This site on the DUF3658 domain-containing protein from Gammaproteobacteria poses a problem of mixed chemistry. One helix presents acidic side chains, another presents basic ones, and leucines lie among them and in the nearby loops. A binder has to cover the nonpolar surface while offering partners to the polar groups it shields from water.

Target sequence: MDDEPKFDPPLTPEQQAQASALSDSELTEIDEAILRNTDTNWRKVARVVGSTMLNLEGKHKGLPDVFYAQRIKSLVKGGLLVSQGNLNRMRQSEVKRLKIENDKTS

Starting binder, a 116-residue nanobody (VHH): QVQLQESGGGLVQAGGSLRLSCAASGNISGINNMGWYRQAPGKEREFVAGILITFTWYADSVKGRFTISRDNAKNTVYLQMNSLKPEDTAVYYCAAHNARTNTEYWGQGTQVTVSS

In silico complex, binder last:
Amino acid sequence: MDDEPKFDPPLTPEQQAQASALSDSELTEIDEAILRNTDTNWRKVARVVGSTMLNLEGKHKGLPDVFYAQRIKSLVKGGLLVSQGNLNRMRQSEVKRLKIENDKTS
Amino acid sequence: QVQLQESGGGLVQAGGSLRLSCAASGNISGINNMGWYRQAPGKEREFVAGILITFTWYADSVKGRFTISRDNAKNTVYLQMNSLKPEDTAVYYCAAHNARTNTEYWGQGTQVTVSS
């Protein structure tokens, strides 16, 4: 029996279709909402996701928490967040705003 | 494919200013964030500044001296660098992220050299 939970699940086809239908402005609004729910100190990804979904007040009903976790991975890849832990497991990873040091050692 | 072209680098004395530009071309649908990174010789690449619509983000080492801005009509991002210091010497890279495909794009870099 695994002691650690599995990776965050992928989007279902219906969820992926909804995500793909977002306009560029809607997607950017979601990313900005995520950033507003981050801190300069480390914060659990699952907490950022939950706060973001609450702040959006069901605006994107049907998009699951893992969609927002995927957006966080995109923001880390884009350099707007830094991370530690395994981003494929939102309860096992943290992010913060501002990259004060170099990226994680390669 | 998306291409990013940086310009505006060069040699400048300490205390001086430079403005970097990064023009995005190609299939830019879905590009929602852009930013600047830099890499000095022998060091890891580091984040400098990023921008979404109006949300901007800076590394502590440049806050108050550098300003990122975006002209969406031209698909161009700028980095205004003021009060330059020798430690700002680096190759500056523009980066863009396609929010739909989760694809990252990088420019070829532009050299900024700050002499004392």
């Amino acid at each position: 029996m695994d002691d650690e939970p599995k990776f965050d699940p992928p989007l279902t086809p219906e969820q992926q279709a909804q995500a793909s239908a977002l306009s560029d402005s809607e997607l950017t609004e979601i990313d900005e909402a995520i950033l507003r729910n981050t801190d300069t100190n480390w914060r659990k990804v699952a907490r950022v996701v939950g706060s973001t979904m609450l702040n959006l007040e069901g605006k994107h009903k049907g998009l699951p928490d893992v969609f927002y976790a995927q957006r966080i991975k995109s923001l880390v890849k884009g350099g707007l967040l830094v991370s530690q832990g395994n981003l494929n497991r939102m309860r096992q990873s943290e992010v913060k705003r501002l990259k004060i040091e170099n990226d994680k050692t390669s | 494919q998306v291409q990013l072209q940086e310009s505006g680098g060069g040699l400048v004395q300490a205390g001086g200013s430079l403005r970097l530009s990064c023009a995005a071309s190609g299939n830019i649908s879905g590009i929602n964030n852009m930013g600047w990174y830099r890499q000095a010789p022998g060091k890891e690449r580091e984040f400098v500044a990023g921008i979404l619509i109006t949300f901007t983000w800076y590394a502590d080492s440049v806050k108050g001296r550098f300003t990122i801005s975006r002209d969406n009509a031209k698909n161009t991002v700028y980095l205004q660098m003021n009060s330059l210091k020798p430690e700002d010497t680096a190759v500056y890279y523009c980066a863009a992220h396609n929010a739909r495909t989760n694809t990252e794009y990088w420019g070829q870099g532009t050299q900024v050299t700050v002499s004392s």

All structures and binding outcomes here are computed rather than measured. Numbering is sequential along each chain, not by an antibody scheme. Each trial edits the parent sequence, meaning the best design up to that point.

## Trial 1: I53S

For the binder carrying I53S, predicted association with the target is favored over that of the parent sequence. In CDR2, I53 rests against target T28 and hydrogen-bonds to target E32 through its backbone. Serine contacts E32 and bonds to it through its side chain, while binder T54 loses its backbone bond there. A hydroxyl probably suits this carboxylate better than a hydrocarbon does. The edit is kept.

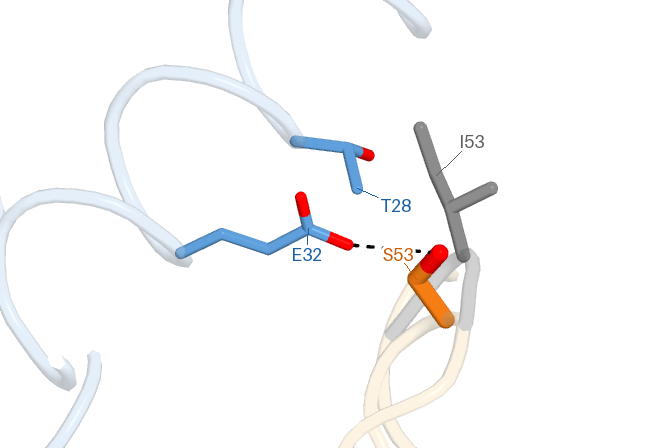
I53S beside target T28 and E32, with the old side chain gray, the new one orange and target residues blue. Throughout, dashed lines are the polar contacts of just the one model drawn; some don't hold up in repeat predictions, and the text doesn't count them.

## Trial 2: N33P

With N33P, the binder is expected to bind far less avidly. N33 in CDR1 lies against target L80, but the variant cannot be placed reliably, so its contacts are unknown. Proline restricts the backbone and may distort the loop. The parent sequence stands.

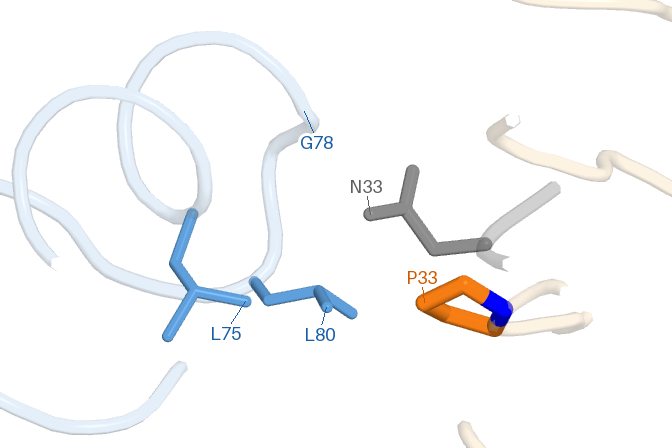
N33P with target L75, G78 and L80.

## Trial 3: N33I and T56K

As a result of N33I and T56K, predicted affinity increases. I33 keeps the contact with target L80 and adds G78, plausibly because an aliphatic side chain matches this nonpolar patch. In CDR2, K56 retains a backbone hydrogen bond with target E101 and also reaches S106. Binder H97 gains further hydrogen bonding to target S74. Both edits are kept, although their contributions cannot be separated.

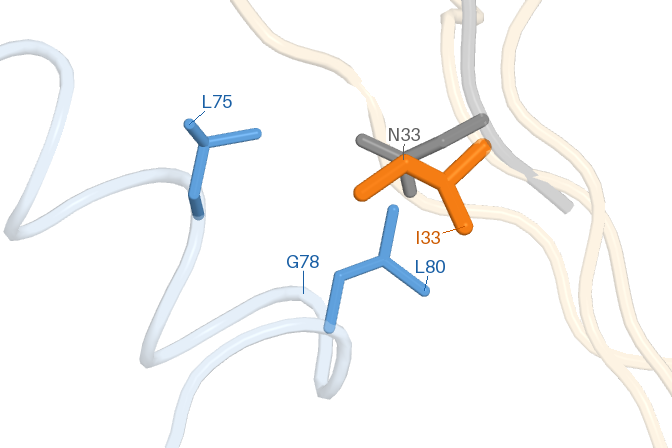
N33I with target L75, G78 and L80.

## Trial 4: I33V

Consider I33V, which worsens modelled binding. Valine still touches target L80 but loses G78. Since both side chains are nonpolar and branched, the extra carbon of isoleucine probably supplies useful reach. I33 stays.

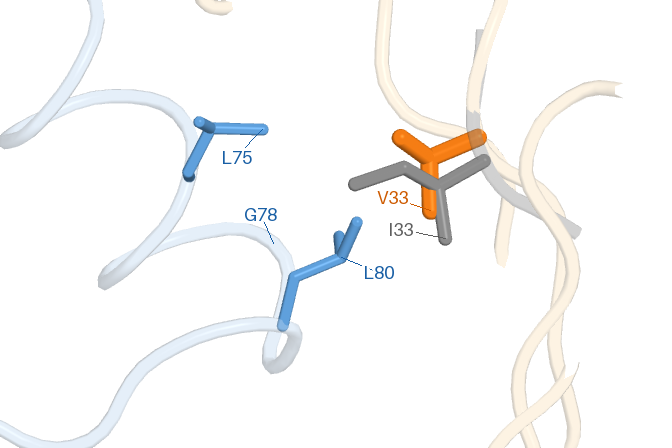
I33V with target L75, G78 and L80.

## Trial 5: S29Y, S53T, Y58F and R100A

The variant carries S29Y, S53T, Y58F and R100A; its predicted affinity falls far below that of the parent sequence. No reliable binding geometry emerges. In the parent sequence, R100 in CDR3 forms a salt bridge with target D24, bonds to the L22 backbone and lies against L27. Alanine cannot make those polar contacts, which may explain the loss. However, binder S29, S53 and Y58, beside target D24, E32 and E101 respectively, also change. None of the edits is kept.

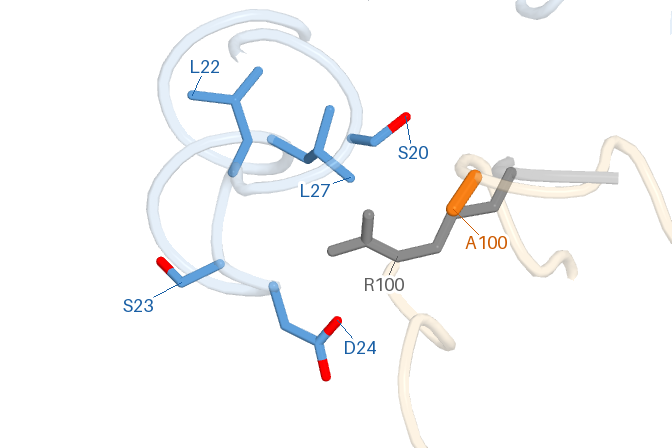
R100A with target S20, L22, S23, D24 and L27.

## Trial 6: A99P

A99P within CDR3 strongly disfavors predicted binding. The A99 backbone hydrogen-bonds to target R71, and the variant has no dependable placement to compare. The proline ring may prevent the loop shape that presents this bond and the neighboring binder R100. The edit is dropped.

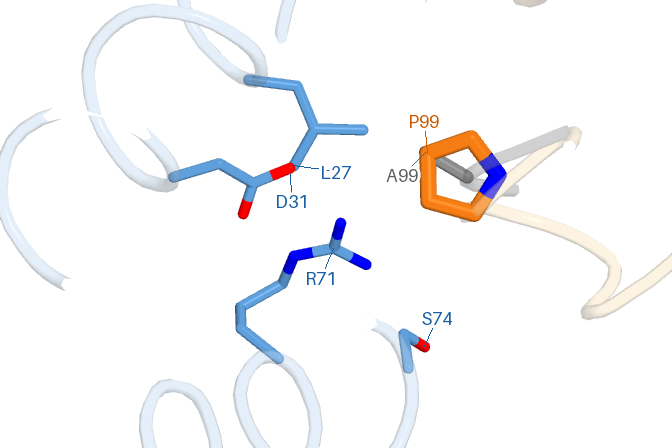
A99P with target L27, D31, R71 and S74.

## Trial 7: Y58L and R100M

For the binder carrying Y58L and R100M, computed association is strongly disfavored relative to the parent sequence. Its position on the target is uncertain. Methionine preserves much of arginine's length but lacks the charge that pairs with target D24, suggesting that length alone is insufficient. Replacing binder Y58, which rests on target E101, may also contribute. Neither edit is kept.

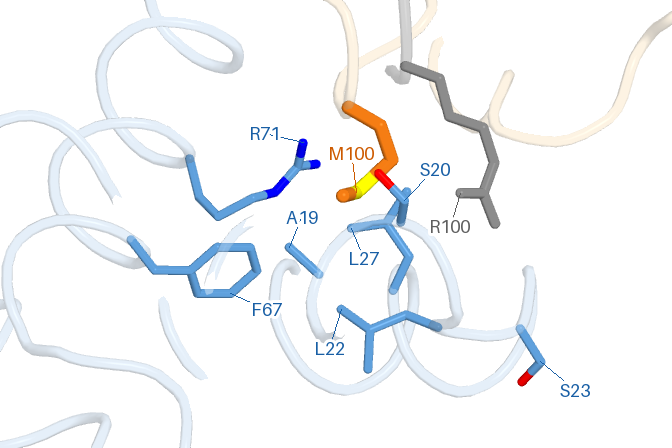
R100M with target residues including S20, L22, L27 and R71.

## Trial 8: W57S

With W57S, the binder is predicted to bind more avidly. W57 in CDR2 spreads across target L35, L80, L98 and I100. Serine retains only L80 but adds a hydrogen bond to the target G79 backbone. Binder I33, F47 and L52 gain contacts with target L75, G79 and D31 respectively, while binder H97 and N102 lose some with target S74. Removing the bulky ring may let the surrounding residues settle closer. The edit is kept.

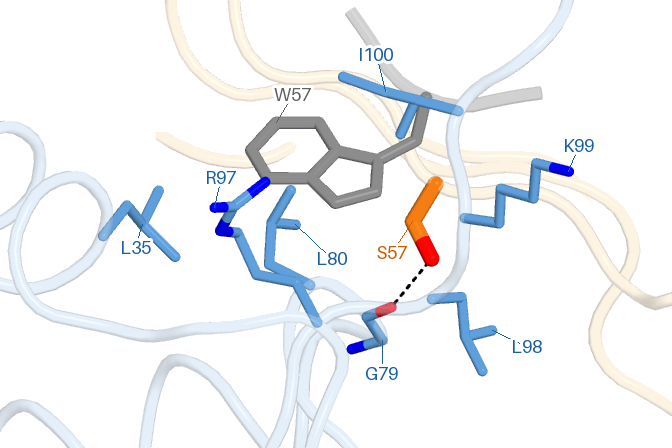
W57S with target residues including L35, G79, L80, L98 and I100.

## Trial 9: H97I and A99V

As a result of H97I and A99V, computed affinity increases. In CDR3, H97 touches target S74 and K77, whereas I97 touches only K77, whose aliphatic stem could suit a nonpolar partner. V99 preserves the backbone bond to target R71 and adds packing against it. Binder S29 loses a hydrogen bond to target D24, which the new packing may outweigh. Both edits carry forward.

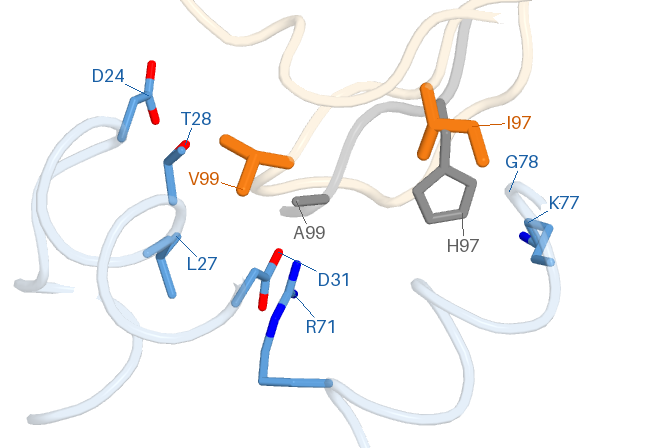
A99V and H97I with target residues including L27, R71, K77 and G78.

## Trial 10: G30Y, S53G, F55E and V99T

Consider G30Y, S53G, F55E and V99T, which together worsen predicted binding. Y30 makes new contacts with target L22, S23, D24 and L27, and E55 exchanges packing on target R36 for a salt bridge with target R97. G53 loses the serine bond to target E32, although binder T54 now bonds there, and T99 loses packing on target R71. Binder R100 also loses its polar links to target L22 and D24, perhaps because Y30 competes for them. The parent sequence is unchanged.

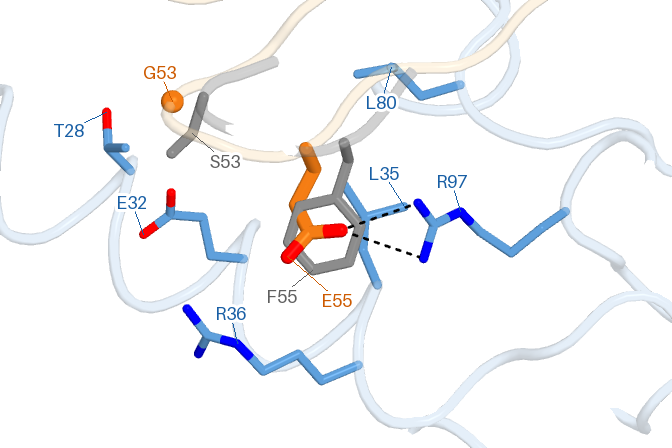
F55E and S53G with target residues including E32, L35, R36 and R97.

## Trial 11: I33R, F55R, I97F and R100P

The variant carries I33R, F55R, I97F and R100P; its modelled affinity is greatly decreased. It cannot be positioned with confidence, so any explanation rests on the old contacts. Charges replace I33, near target L75, and F55, near target L35 and R36. A ring replaces I97 beside target K77, and proline removes the partner of target D24. Any of these could be costly, and all are discarded.

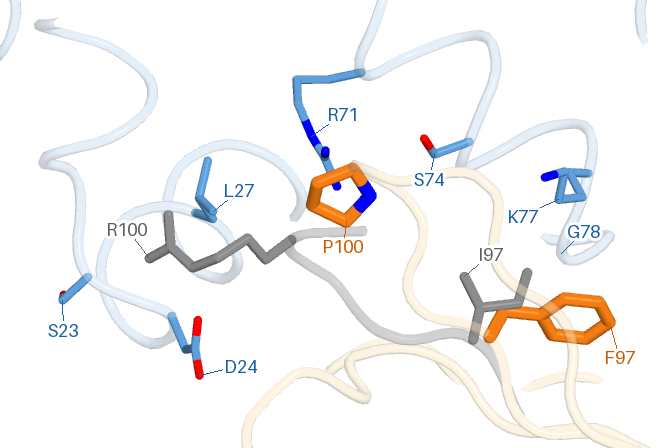
R100P and I97F laid onto the earlier design's pose, with target residues including D24, L27, R71 and K77.

## Trial 12: G30S and T103E

G30S in CDR1 and T103E in CDR3 have a roughly neutral influence on predicted binding. Position 30 only grazes target D24 before and after, and position 103 makes no persistent contact in either form. Binder E104 gains a salt bridge with target K77, and binder N102 gains packing on target S74, without evident benefit. Neither edit is adopted.

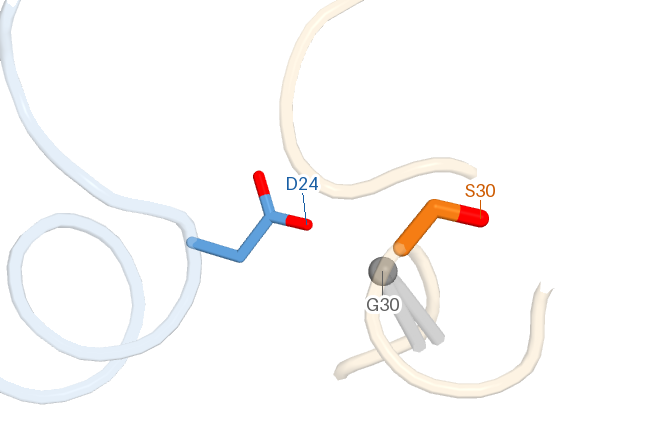
G30S beside target D24.

## Trial 13: I28T, G30S, N102S and E104Q

For the binder carrying I28T, G30S, N102S and E104Q, modelled association is favored over that of the parent sequence. Binder position 28 still has no stable contact, and position 30 still skims target D24. S102 reproduces the asparagine's hydrogen bonds to target S74 and K77, while Q104 touches K77 more lightly than glutamate does. These contacts do not explain the gain. All four edits are kept.

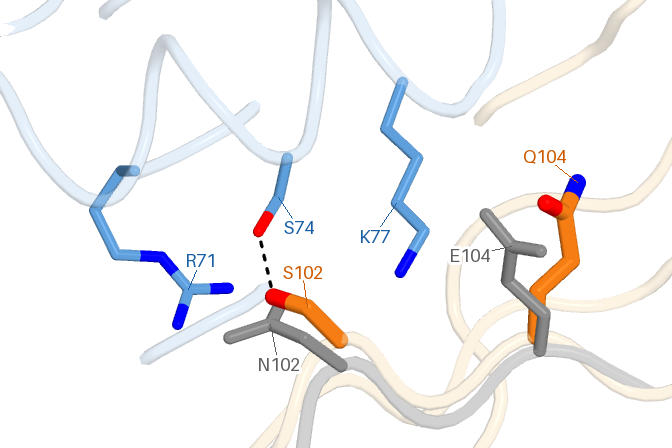
N102S and E104Q with target R71, S74 and K77.

## Trial 14: G50L and I97F

With G50L and I97F, the binder is expected to bind much less avidly. G50 in CDR2 scarcely meets target G78 and L80, whereas leucine presses against L80. Position 97 moves from target K77 to G78 and L80. The binder shifts and gains some contacts elsewhere, but its N32 trades a bond to target D31 for one to target T28, and its I33 loses target L75 and G78. The added bulk probably crowds this patch. Both edits are dropped.

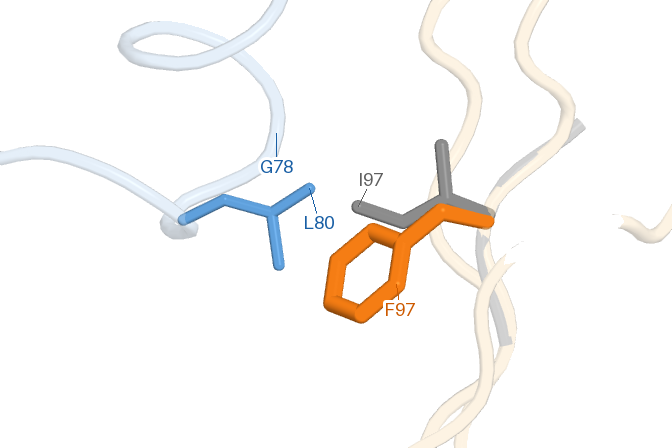
I97F with target G78 and L80, the old binder laid onto the new pose.

## Trial 15: S57F

As a result of S57F, predicted affinity decreases. Phenylalanine contacts target L35, L80, R97, L98 and I100 but gives up the hydrogen bond to the G79 backbone. Both aromatic residues tried here fare worse than serine, suggesting that a small hydrogen-bonding group is worth more than broad coverage. S57 stays.

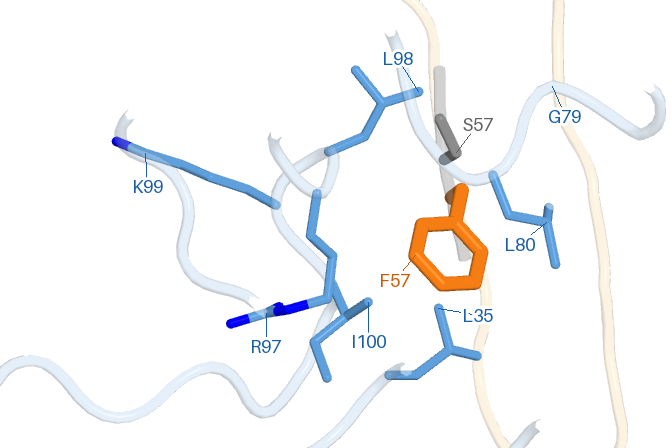
S57F with target residues including L35, G79, L80, L98 and I100.

## Trial 16: S30E, F55V, Y58H and S102I

Consider S30E, F55V, Y58H and S102I, which jointly weaken computed binding. F55 spans target E32, L35 and R36, while valine reaches only L35. I102 keeps its backbone bond to target K77 but replaces the hydrogen bond to S74 with packing. Binder positions 30 and 58 remain in marginal contact with target D24 and L98 respectively. The lost ring and the lost hydroxyl at 102 are both plausible causes. The parent sequence stands.

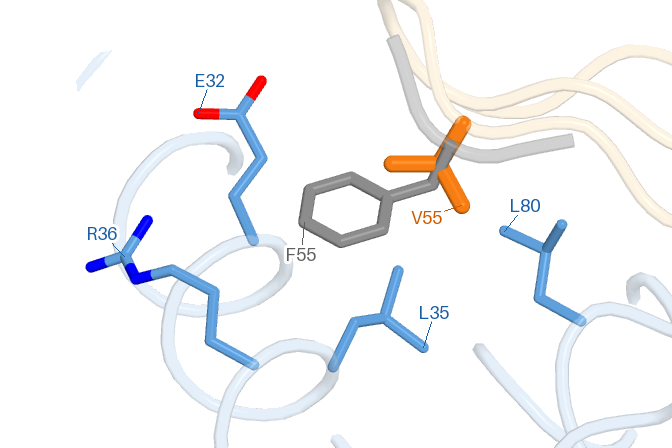
F55V with target E32, L35, R36 and L80.

## Trial 17: V99Y

The variant carries V99Y; its predicted affinity is sharply reduced. The backbone bond to target R71 survives, but side-chain packing moves from target D24 and L27 to D31 and R71. Tyrosine is probably too large to sit where valine does. V99 stays.

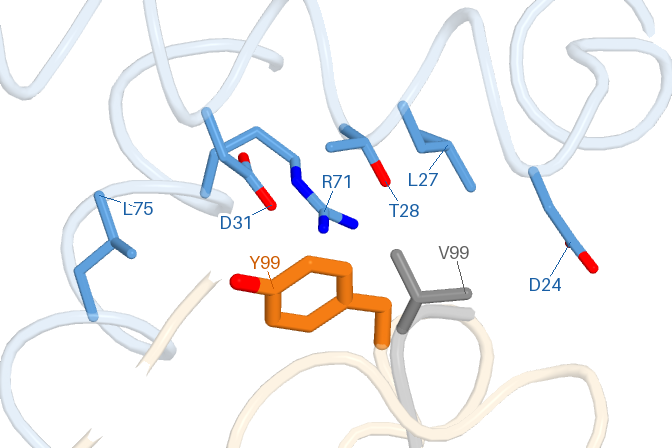
V99Y with target residues including D24, L27, D31 and R71.

## Trial 18: S29K

S29K within CDR1 has an essentially neutral influence on modelled binding. Like serine, lysine only brushes target D24, and no salt bridge forms despite the opposite charges. Binder Y58 gains a contact with target I100, with no apparent effect. The edit is not kept.

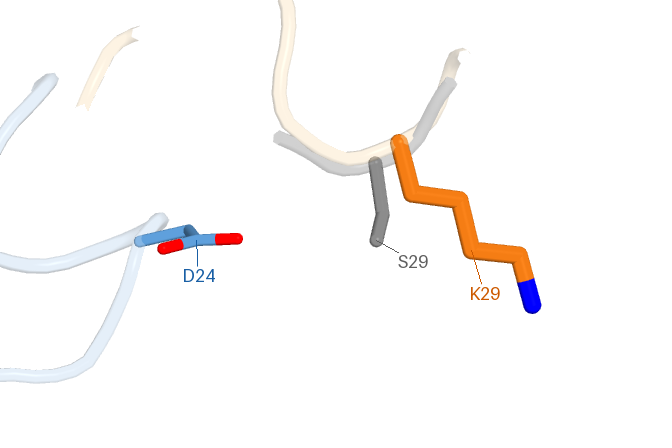
S29K beside target D24.

## The resulting design

The best design comes from trial 13 and carries I28T, G30S, N33I, I53S, T56K, W57S, H97I, A99V, N102S and E104Q. Its predicted binding is far better than that of the starting binder, and its interface is modelled with confidence.

Final sequence: QVQLQESGGGLVQAGGSLRLSCAASGNTSSINIMGWYRQAPGKEREFVAGILSTFKSYADSVKGRFTISRDNAKNTVYLQMNSLKPEDTAVYYCAAINVRTSTQYWGQGTQVTVSS

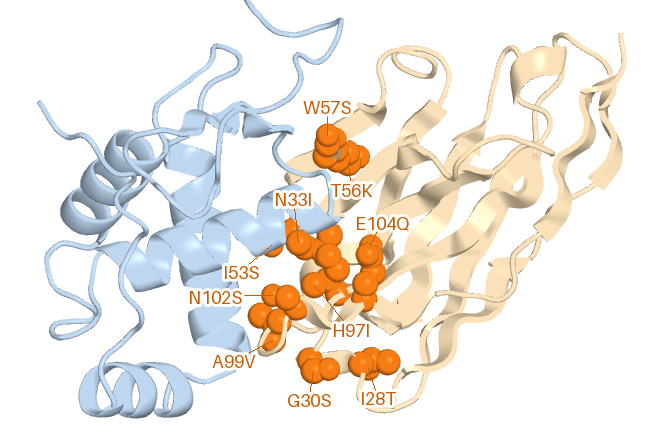
The final complex, with the target pale blue, the binder pale orange and side chains that differ from the start as orange spheres.

## What the target wants from a binder

Along the acidic helix, the predictions favor polar partners: binder R100 for target D24 and the L22 backbone, binder N32 for target D31, and binder S53 for target E32. Every variant replacing R100 fares far worse, although each carries other edits too. Binder L52 and F55 supply nonpolar cover over target L35.

Around the basic helix and its adjoining loop, the predictions favor isoleucine at binder position 33, against target L75, G78 and L80, and a small hydrogen-bond donor at binder position 57, facing the target G79 backbone. The preferred CDR3 has medium-sized aliphatic residues at 97 and 99 and a polar side chain at 102 for target S74, though this evidence comes largely from combined edits.

The predictions argue against proline at binder positions 33 and 99, aromatic rings at 57 and 99, and added bulk at 50 and 97 together. Overall, they favor side chains that fit the available space and preserve the polar contacts over those that simply touch more of the target.